User: A binder for UPF0122 protein HMPREF1092_00999 from Clostridium has to solve two problems at once. The site mixes greasy leucines, a proline and a tyrosine with arginines, lysines and glutamines, so it asks for hydrophobic cover and for well-matched polar and charged partners. These are the chains.
Target: MEDRVEVSLLMDCYSPLLTEKQRNIMEMYYNEDLSLAEIAEINKTSRQAIHDVIKRCSKQLLAYENKLNLLQKSLNREEKIISILDDLKKKYSINTEEYDMLKEELEDL
Starting binder, 70 residues: SRHRRRKYTKSDIEAMKRFFLENYGEFFEYAYEYYKTGDEAIKEYARSMLEDEEEFENLMSFFEFLMRLL

The predicted pose of the binder on its target:
């Protein structure tokens, strides 16, 4: 079973590679916490059809990540930024406002 | 933190573009020709290159994304 946070992050990275229908269904399930029955009712289809779409899209997202590694690279960048800023905070006694401003600027690069 | 979600970097876009051109280059040549001409016969030929309608729809979605970036 795919982790909800991980799938949501994969959707952010790879949404251009999904159709609008796929994006809507995946958003309802993973980010809005709708049940398969609720999604099926909204889309006027069966619970099994919705389940099949979700399974296939999750598999597609994982396959894209396996080939492109975009999510892992983004997570590695954020982790490195935090580590560097934590070291600077200790060494130069930067306050929370300065820390947050620097983090934001570095993450925008 | 929550509203600090990263937008696509240039590097991310280039990686996706390279991957799909290497794996679906011929398809994207026909998609571009369809984009230029509006010829539905070209679109149908591109569709016939793929066995899965969902794959066709996914690749067209990505093509449209790339065209908006240009």
């Amino acid at each position: 079973m795919e982790d909800r946070v991980e799938v949501s992050l994969l959707m952010d990275c790879y949404s251009p590679l999904l159709t609008e229908k796929q994006r809507n269904i995946m958003e309802m399930y993973y980010n809005e916490d709708l049940s398969l029955a609720e999604i099926a009712e909204i889309n006027k289809t069966s619970r099994q059809a919705i389940h099949d779409v979700i399974k296939r899209c999750s598999k597609q997202l994982l396959a894209y990540e396996n080939k492109l590694n975009l999510l892992q690279k983004s997570l590695n960048r954020e982790e490195k930024i935090i580590s560097i800023l934590d070291d600077l905070k200790k060494k130069y006694s930067i306050n929370t406002e300065e820390y947050d401003m620097l983090k934001e600027e570095l993450e925008d690069l | 933190s929550r509203h600090r979600r990263r937008k696509y970097t240039k590097s991310d876009i280039e990686a996706m573009k390279r991957f799909f051109l290497e794996n679906y280059g011929e398809f994207f040549e026909y998609a571009y020709e369809y984009y230029k001409t509006g010829d539905e016969a070209i679109k149908e030929y591109a569709r016939s290159m793929l066995e899965d309608e969902e794959e066709f729809e996914n690749l067209m979605s990505f093509f449209e994304f790339l065209m908006r970036l240009l």
How does this binder meet the site?

Advisor: Mostly through helices 1 and 3, plus the loop before helix 1. In helix 1, Asp12 and Met16 lie against target Leu70, Phe19 covers Lys67 and Leu68, and Phe20 reaches Leu17 and Tyr64. In helix 3, Glu54 pairs with Arg56, while Asn58, Ser61, Phe62 and Phe65 line the stretch from Pro16 to Leu18 and Gln60. Both the structures and the effects discussed here are computer predictions, judged at the binding interface, not measurements.

User: Trial 1 combines His3Phe, in the loop, with Glu54Asp, in helix 3. What happens?

Advisor: The pair is predicted to be neutral, so the template stays as it is. Residue 3 has no lasting target contact before or after. Asp54 keeps the salt bridge to target Arg56 but loses Glu54's hydrogen bond to Gln22. Keeping the negative charge probably preserves most of what matters here.

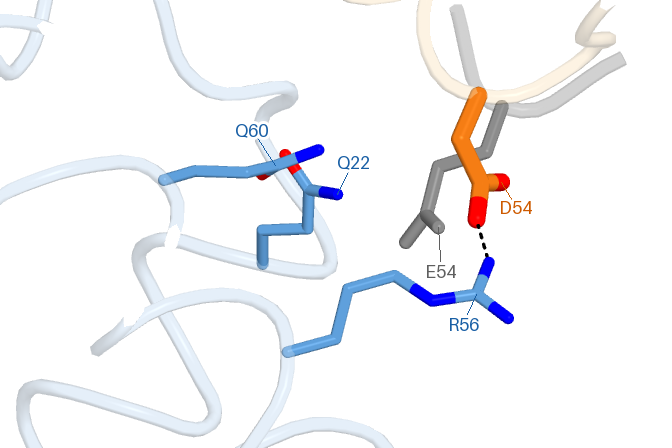
Close-up of Glu54Asp with target residues Gln22, Arg56 and Gln60; the old side chain is gray, the new one orange and the target blue. Only one of the repeated predictions is pictured each time, with dashes for its possible hydrogen bonds; the text goes by what most predictions agree on, which may be fewer bonds.

User: Trial 2 is Ser61Asn, in helix 3. Does the complex gain or lose?

Advisor: It gains: the mutation is predicted to stabilize the complex strongly, and it enters the template. Ser61 hydrogen-bonds to the backbone of target Pro16 and Leu18. Asn61 keeps the Leu18 bond and adds contact with Leu17, perhaps because its side chain is larger yet still polar. The binder also shifts: Tyr8 leaves Cys13 and Pro16 for Leu70, and Ser11 and Asp12 both engage Lys73. The benefit can't be assigned to residue 61's own contacts alone.

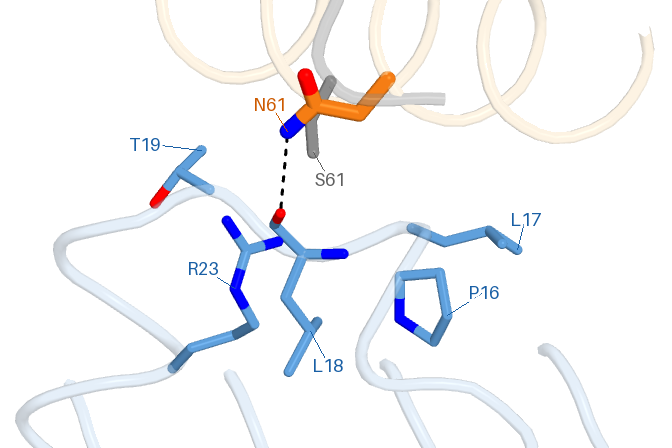
Close-up of Ser61Asn with target residues Pro16, Leu17, Leu18, Thr19 and Arg23.

User: Trial 3 is Asn23Ile, in helix 1. What does it do to the new template?

Advisor: It is predicted to be strongly deleterious, and the template is kept. Asn23 has no lasting contact with the target, and with Ile23 the model no longer places the binder reliably. The contacts don't explain the loss.

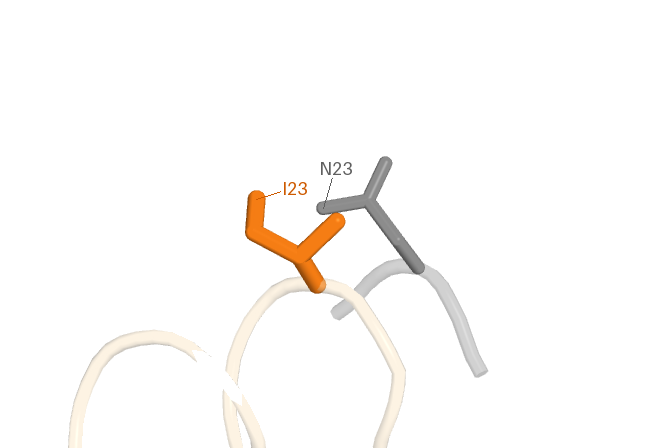
Close-up of Asn23Ile, with no target residue close enough to be drawn.

User: Trial 4 is Glu57Tyr, in helix 3. How does it fare?

Advisor: This mutation is predicted to destabilize the complex severely, so Glu57 remains. Glu57 rests against target Thr19. With Tyr57 the binding arrangement becomes uncertain, so no replacement contact can be trusted. The bulk of the aromatic ring may be too much beside Thr19.

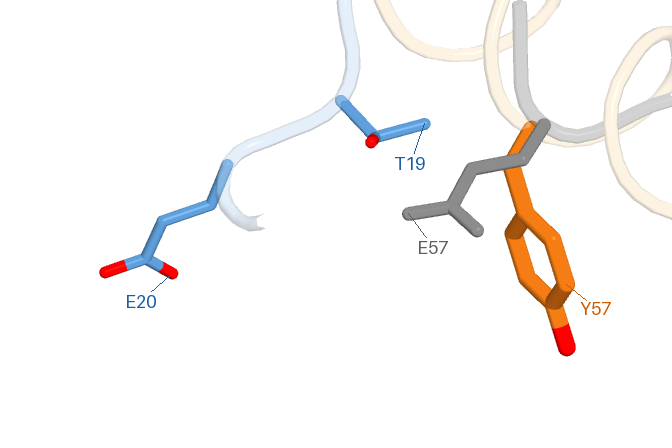
Close-up of Glu57Tyr with target residues Thr19 and Glu20.

User: Trial 5 returns to position 54 with Glu54Lys. What does reversing the charge do?

Advisor: It is predicted to be strongly deleterious, and the template doesn't change. Glu54 bonds to target Gln22 and forms a salt bridge with Arg56; Lys54 instead sets a positive charge near that arginine. Repulsion is the likely reason. Nearby, Glu57 loses Thr19, and Asn58 loses its hydrogen bonds to Gln22 and the Leu17 backbone.

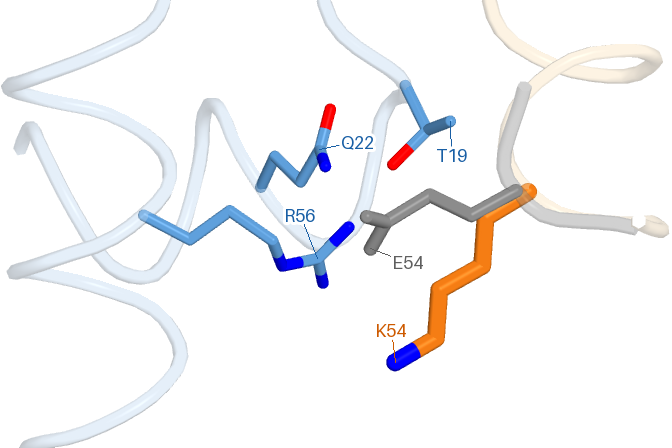
Close-up of Glu54Lys with target residues Thr19, Gln22 and Arg56.

User: Trial 6 pairs His3Lys, in the loop, with Phe65Ile, in helix 3. Is there any change?

Advisor: Almost none; the pair is predicted to be neutral and isn't carried forward. Position 3 still has no lasting contact. Ile65 touches target Pro16 and Leu17 just as Phe65 does, which suggests that this spot needs a hydrophobic side chain more than an aromatic ring.

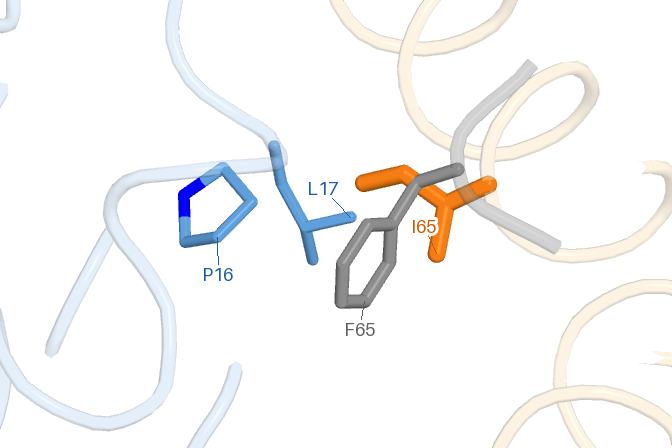
Close-up of Phe65Ile with target residues Pro16 and Leu17.

User: Trial 7 is Glu54Leu, which removes the charge at 54 without reversing it. What is the result?

Advisor: The complex is predicted to be strongly destabilized, and Glu54 stays. Leu54 still lies against target Gln22 and Arg56, but it can form neither the hydrogen bond nor the salt bridge. Binder Asp52 picks up a salt bridge with Arg56, yet this doesn't rescue the prediction. Asn61 and Phe65 also lose contact with Leu17. Greasy contact seems a poor substitute for charge pairing here.

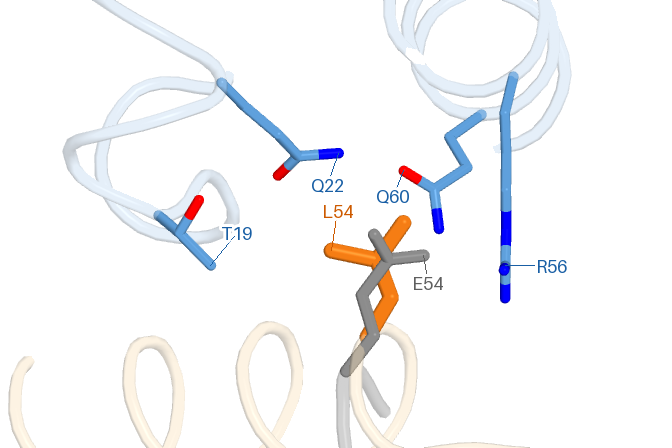
Close-up of Glu54Leu with target residues Thr19, Gln22, Arg56 and Gln60.

User: Trial 8 combines Ser1Asp, at the start of the chain, with Asn58Lys, in helix 3. How do they do together?

Advisor: Together they are predicted to be strongly deleterious, so neither is kept. Ser1 has only a marginal contact with target Asp108, and Asp1 has none that lasts. Asn58 hydrogen-bonds to Gln22, Gln60 and the Leu17 backbone; Lys58 gives these up and lies against Leu18 and Thr19. Losing that polar network is a plausible cause, but the trial doesn't separate the two mutations.

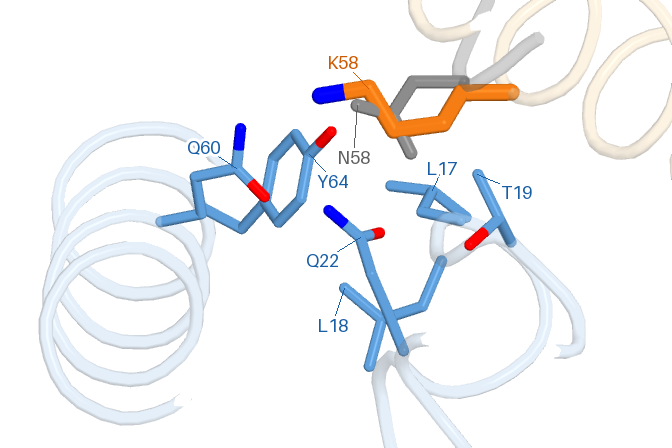
Close-up of Asn58Lys with target residues Leu17, Leu18, Thr19, Gln22, Gln60 and Tyr64.

User: Trial 9 joins Phe19Leu, in helix 1, with Phe65Gln, in helix 3. What is the effect?

Advisor: The pair is predicted to be strongly deleterious, and the template stands. Phe19 covers target Lys67 and Leu68, while Phe65 covers Pro16 and Leu17. After the change, neither new side chain has a trustworthy position. Polar Gln65 may suit its greasy surroundings badly, but this trial alone can't say which mutation does the harm.

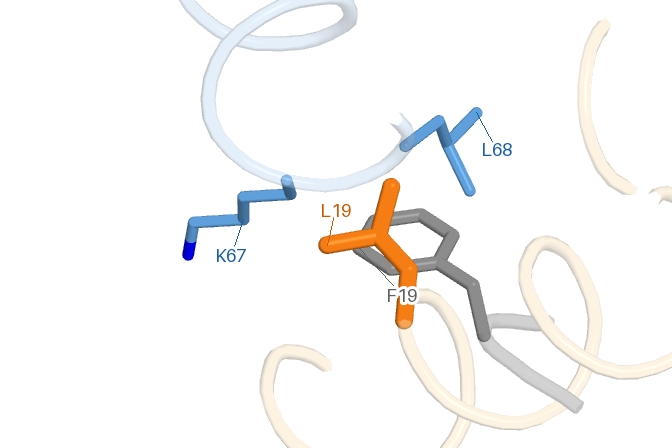
Close-up of Phe19Leu with target residues Lys67 and Leu68.

User: Trial 10 is Arg2Pro, in the loop near the start of the chain. Does it matter?

Advisor: Hardly: it is predicted to be neutral, and Arg2 remains in the template. Neither Arg2 nor Pro2 makes a lasting contact with the target, which fits the lack of effect.

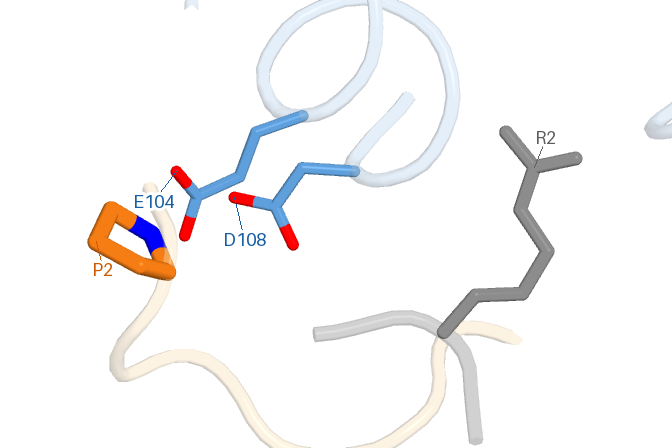
Close-up of Arg2Pro, with the old binder laid onto the new pose and target residues Glu104 and Asp108.

User: Trial 11 combines Met16Ile, in helix 1, with Glu57Asn, in helix 3. What follows?

Advisor: A strongly deleterious effect is predicted, and neither mutation is adopted. Met16 sits on target Leu68 and Leu70, and Glu57 on Thr19; with both replaced, the model loses a dependable binding arrangement. Ile16 is still hydrophobic, so a difference in shape might matter, but the blame can't be divided between the two.

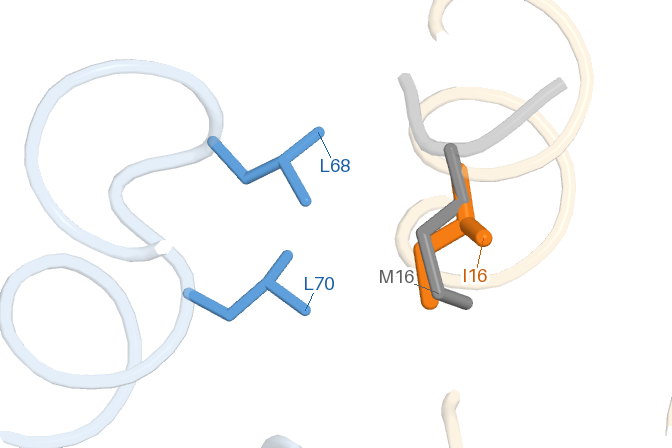
Close-up of Met16Ile with target residues Leu68 and Leu70.

User: Trial 12 is Ser11Tyr, at the beginning of helix 1. Is the larger side chain accepted?

Advisor: No, it is predicted to destabilize the complex strongly, and Ser11 is retained. Ser11 hydrogen-bonds to target Lys73. With Tyr11 the placement is no longer reliable, possibly because the much bigger side chain doesn't fit.

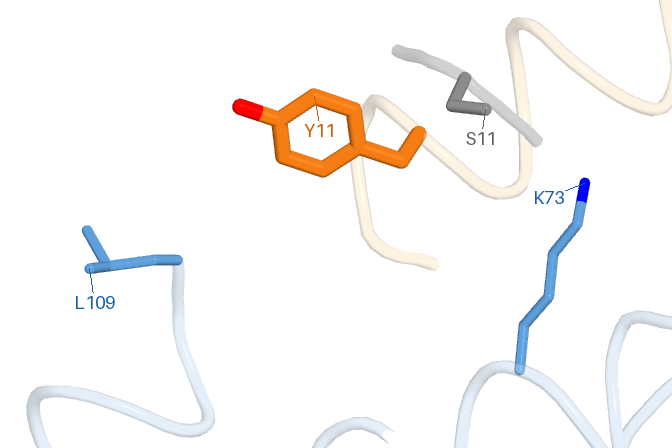
Close-up of Ser11Tyr with target residues Lys73 and Leu109.

User: Trial 13 is Ala15Ile, in helix 1. What does this added bulk do?

Advisor: It is predicted to be strongly deleterious, even though it adds contacts, so the template is unchanged. Ala15 only grazes target Leu68, whereas Ile15 reaches Leu68, Leu70 and Lys73. But the binder shifts, and Tyr8 loses Leu70, Met16 loses Leu68 and Asn58 loses its bond to the Leu17 backbone. The extra size probably gains contact locally at the expense of its neighbors.

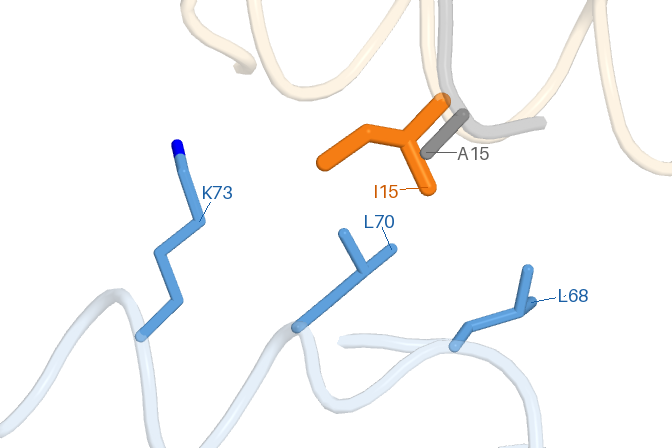
Close-up of Ala15Ile with target residues Leu68, Leu70 and Lys73.

User: Trial 14 is Met16Phe, which tests position 16 on its own. How does the aromatic ring do?

Advisor: Badly: the mutation is predicted to be strongly deleterious, and Met16 stays. Phe16 keeps target Leu68 and Leu70 and adds Tyr14 and Leu17, while Tyr8 gains Cys13. In exchange, Glu57 loses Thr19 and Asn61 loses Leu17. A bulky, rigid ring may disturb the fit of helix 3, where flexible methionine does not.

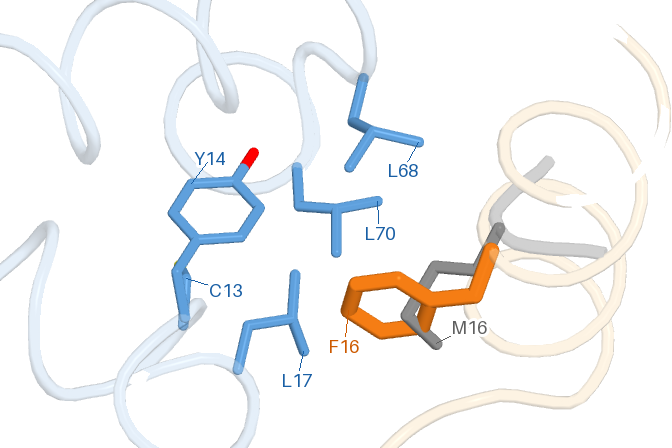
Close-up of Met16Phe with target residues Cys13, Tyr14, Leu17, Leu68 and Leu70.

User: Trial 15 pairs Glu54Val with Phe62His, both in helix 3. What is predicted?

Advisor: Strong destabilization, so both original residues remain. Glu54 holds target Gln22 and Arg56, and Phe62 covers Leu17; neither replacement has a reliable position. Losing the charge at 54 is a likely contributor, given the earlier trials there, but the share due to His62 is unknown.

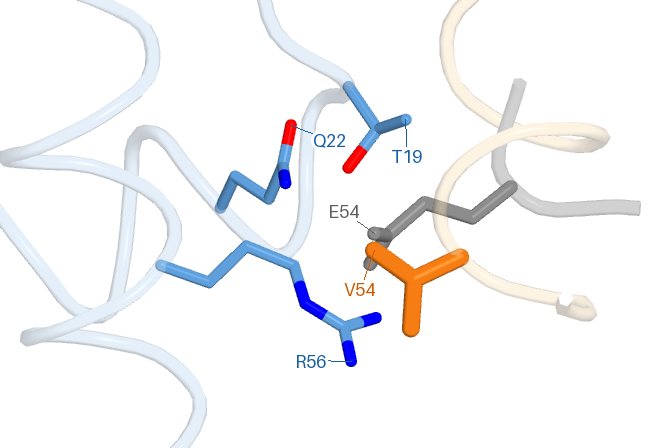
Close-up of Glu54Val with target residues Thr19, Gln22 and Arg56.

User: Trial 16 is Glu51Lys, in the loop before helix 3. Does it change anything?

Advisor: Yes, it is predicted to be beneficial, and the template now carries Lys51. Neither Glu51 nor Lys51 makes a lasting contact with the target, so the contacts don't explain the gain.

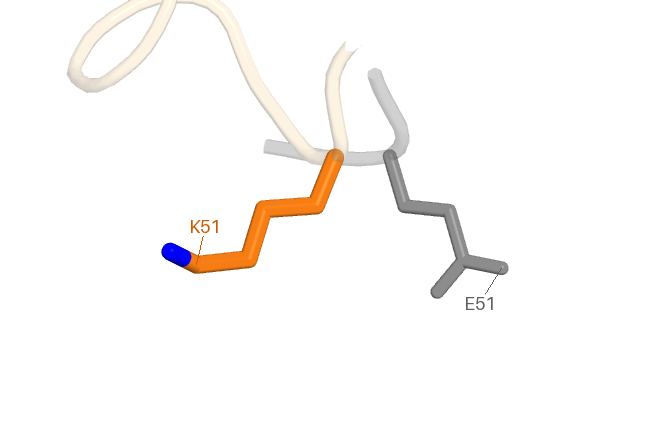
Close-up of Glu51Lys, with no target residue close enough to be drawn.

User: Trial 17 combines Arg4Asn with Arg6Phe, both in the loop before helix 1. What is the outcome?

Advisor: The pair is predicted to stabilize the complex, and both mutations join the template. Position 4 has no lasting contact either way. Arg6 touches target Cys13 but sits near the like charge of Arg77; Phe6 contacts Asp12, Cys13, Leu70 and Ser74. Swapping a poorly placed charge for hydrophobic cover plausibly helps, even though Ser11 loses its bond to Lys73. Still, the two mutations are not tested apart.

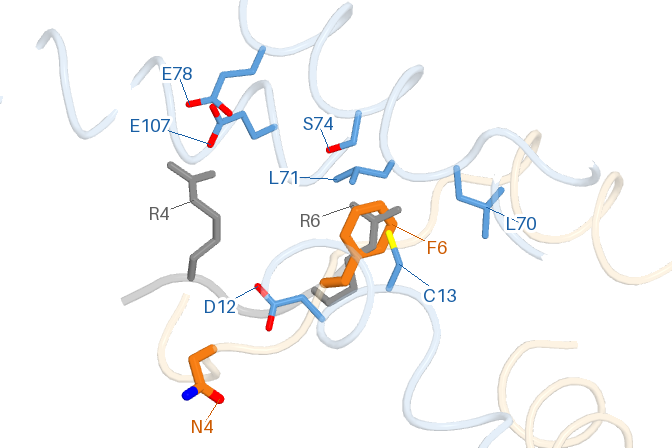
Close-up of Arg6Phe and Arg4Asn with target residues Asp12, Cys13, Leu70, Leu71, Ser74, Glu78 and Glu107.

User: Trial 18 is Phe19Leu again, now alone and on the current template. What does it do?

Advisor: By itself it is predicted to be neutral, and Phe19 is kept. Leu19 covers target Lys67 and Leu68 as Phe19 does, and Phe62 gains contact with Tyr64. Hydrophobic cover seems to be enough here. This shifts suspicion for trial 9 toward Phe65Gln, though the template has changed since then.

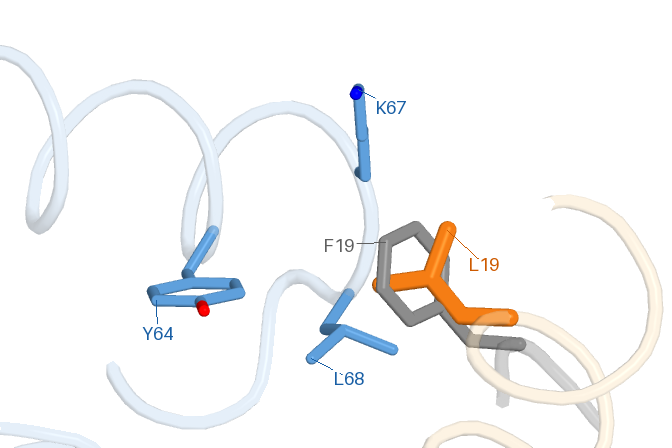
Close-up of Phe19Leu with target residues Tyr64, Lys67 and Leu68.

User: Which design is the best overall, and what does this target want from a binder?

Advisor: The best is the template from trial 17, which carries Ser61Asn, Glu51Lys, Arg4Asn and Arg6Phe. It is predicted to be far better than the starting design.
Final binder: SRHNRFKYTKSDIEAMKRFFLENYGEFFEYAYEYYKTGDEAIKEYARSMLKDEEEFENLMNFFEFLMRLL

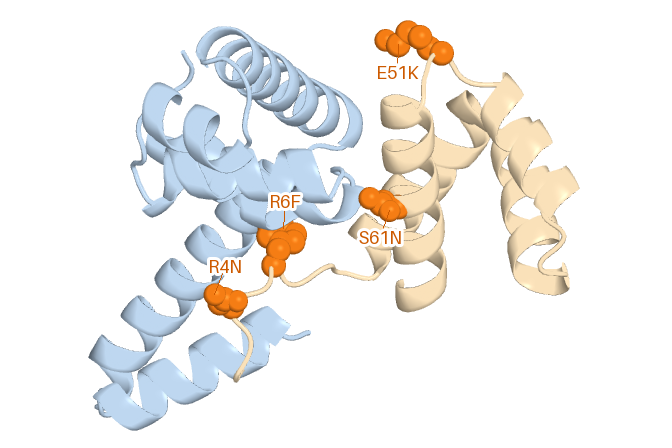
The whole final complex, with the target pale blue, the binder pale orange and the side chains that differ from the start shown as orange spheres.

User: And the lessons, position by position?

Advisor: The predictions favor an acid at position 54, facing target Arg56. Glutamate also bonds to Gln22, and aspartate is tolerated, but lysine and leucine are costly, and valine fails in a pair. Nearby, polar asparagines suit positions 58 and 61, where they hydrogen-bond around Leu17 and Leu18. Asn61 is clearly favored over serine, while the case against Lys58 rests on a paired trial.

Hydrophobic side chains belong at 19, 62 and 65, over Lys67 and Leu68, Leu17, and Pro16. Leucine can replace Phe19 and isoleucine appears to be tolerated at 65, while Gln65 and His62 are doubtful, each seen only in a losing pair. Phe6 looks useful against Cys13 and Leu70, but it arrives together with Asn4.

More grease is not always better. Position 16 favors methionine over phenylalanine, and probably over isoleucine. Added bulk is best avoided at 11, 15 and 57, and so is isoleucine at 23, for reasons the contacts don't show. Tyr8 and Asp12 contact Leu70, and Asp12 also pairs with Lys73, but no trial changes either. Lys51 is favored without a visible cause, and positions 2 and 3 seem to matter little. Whether any of these designs truly binds remains unknown.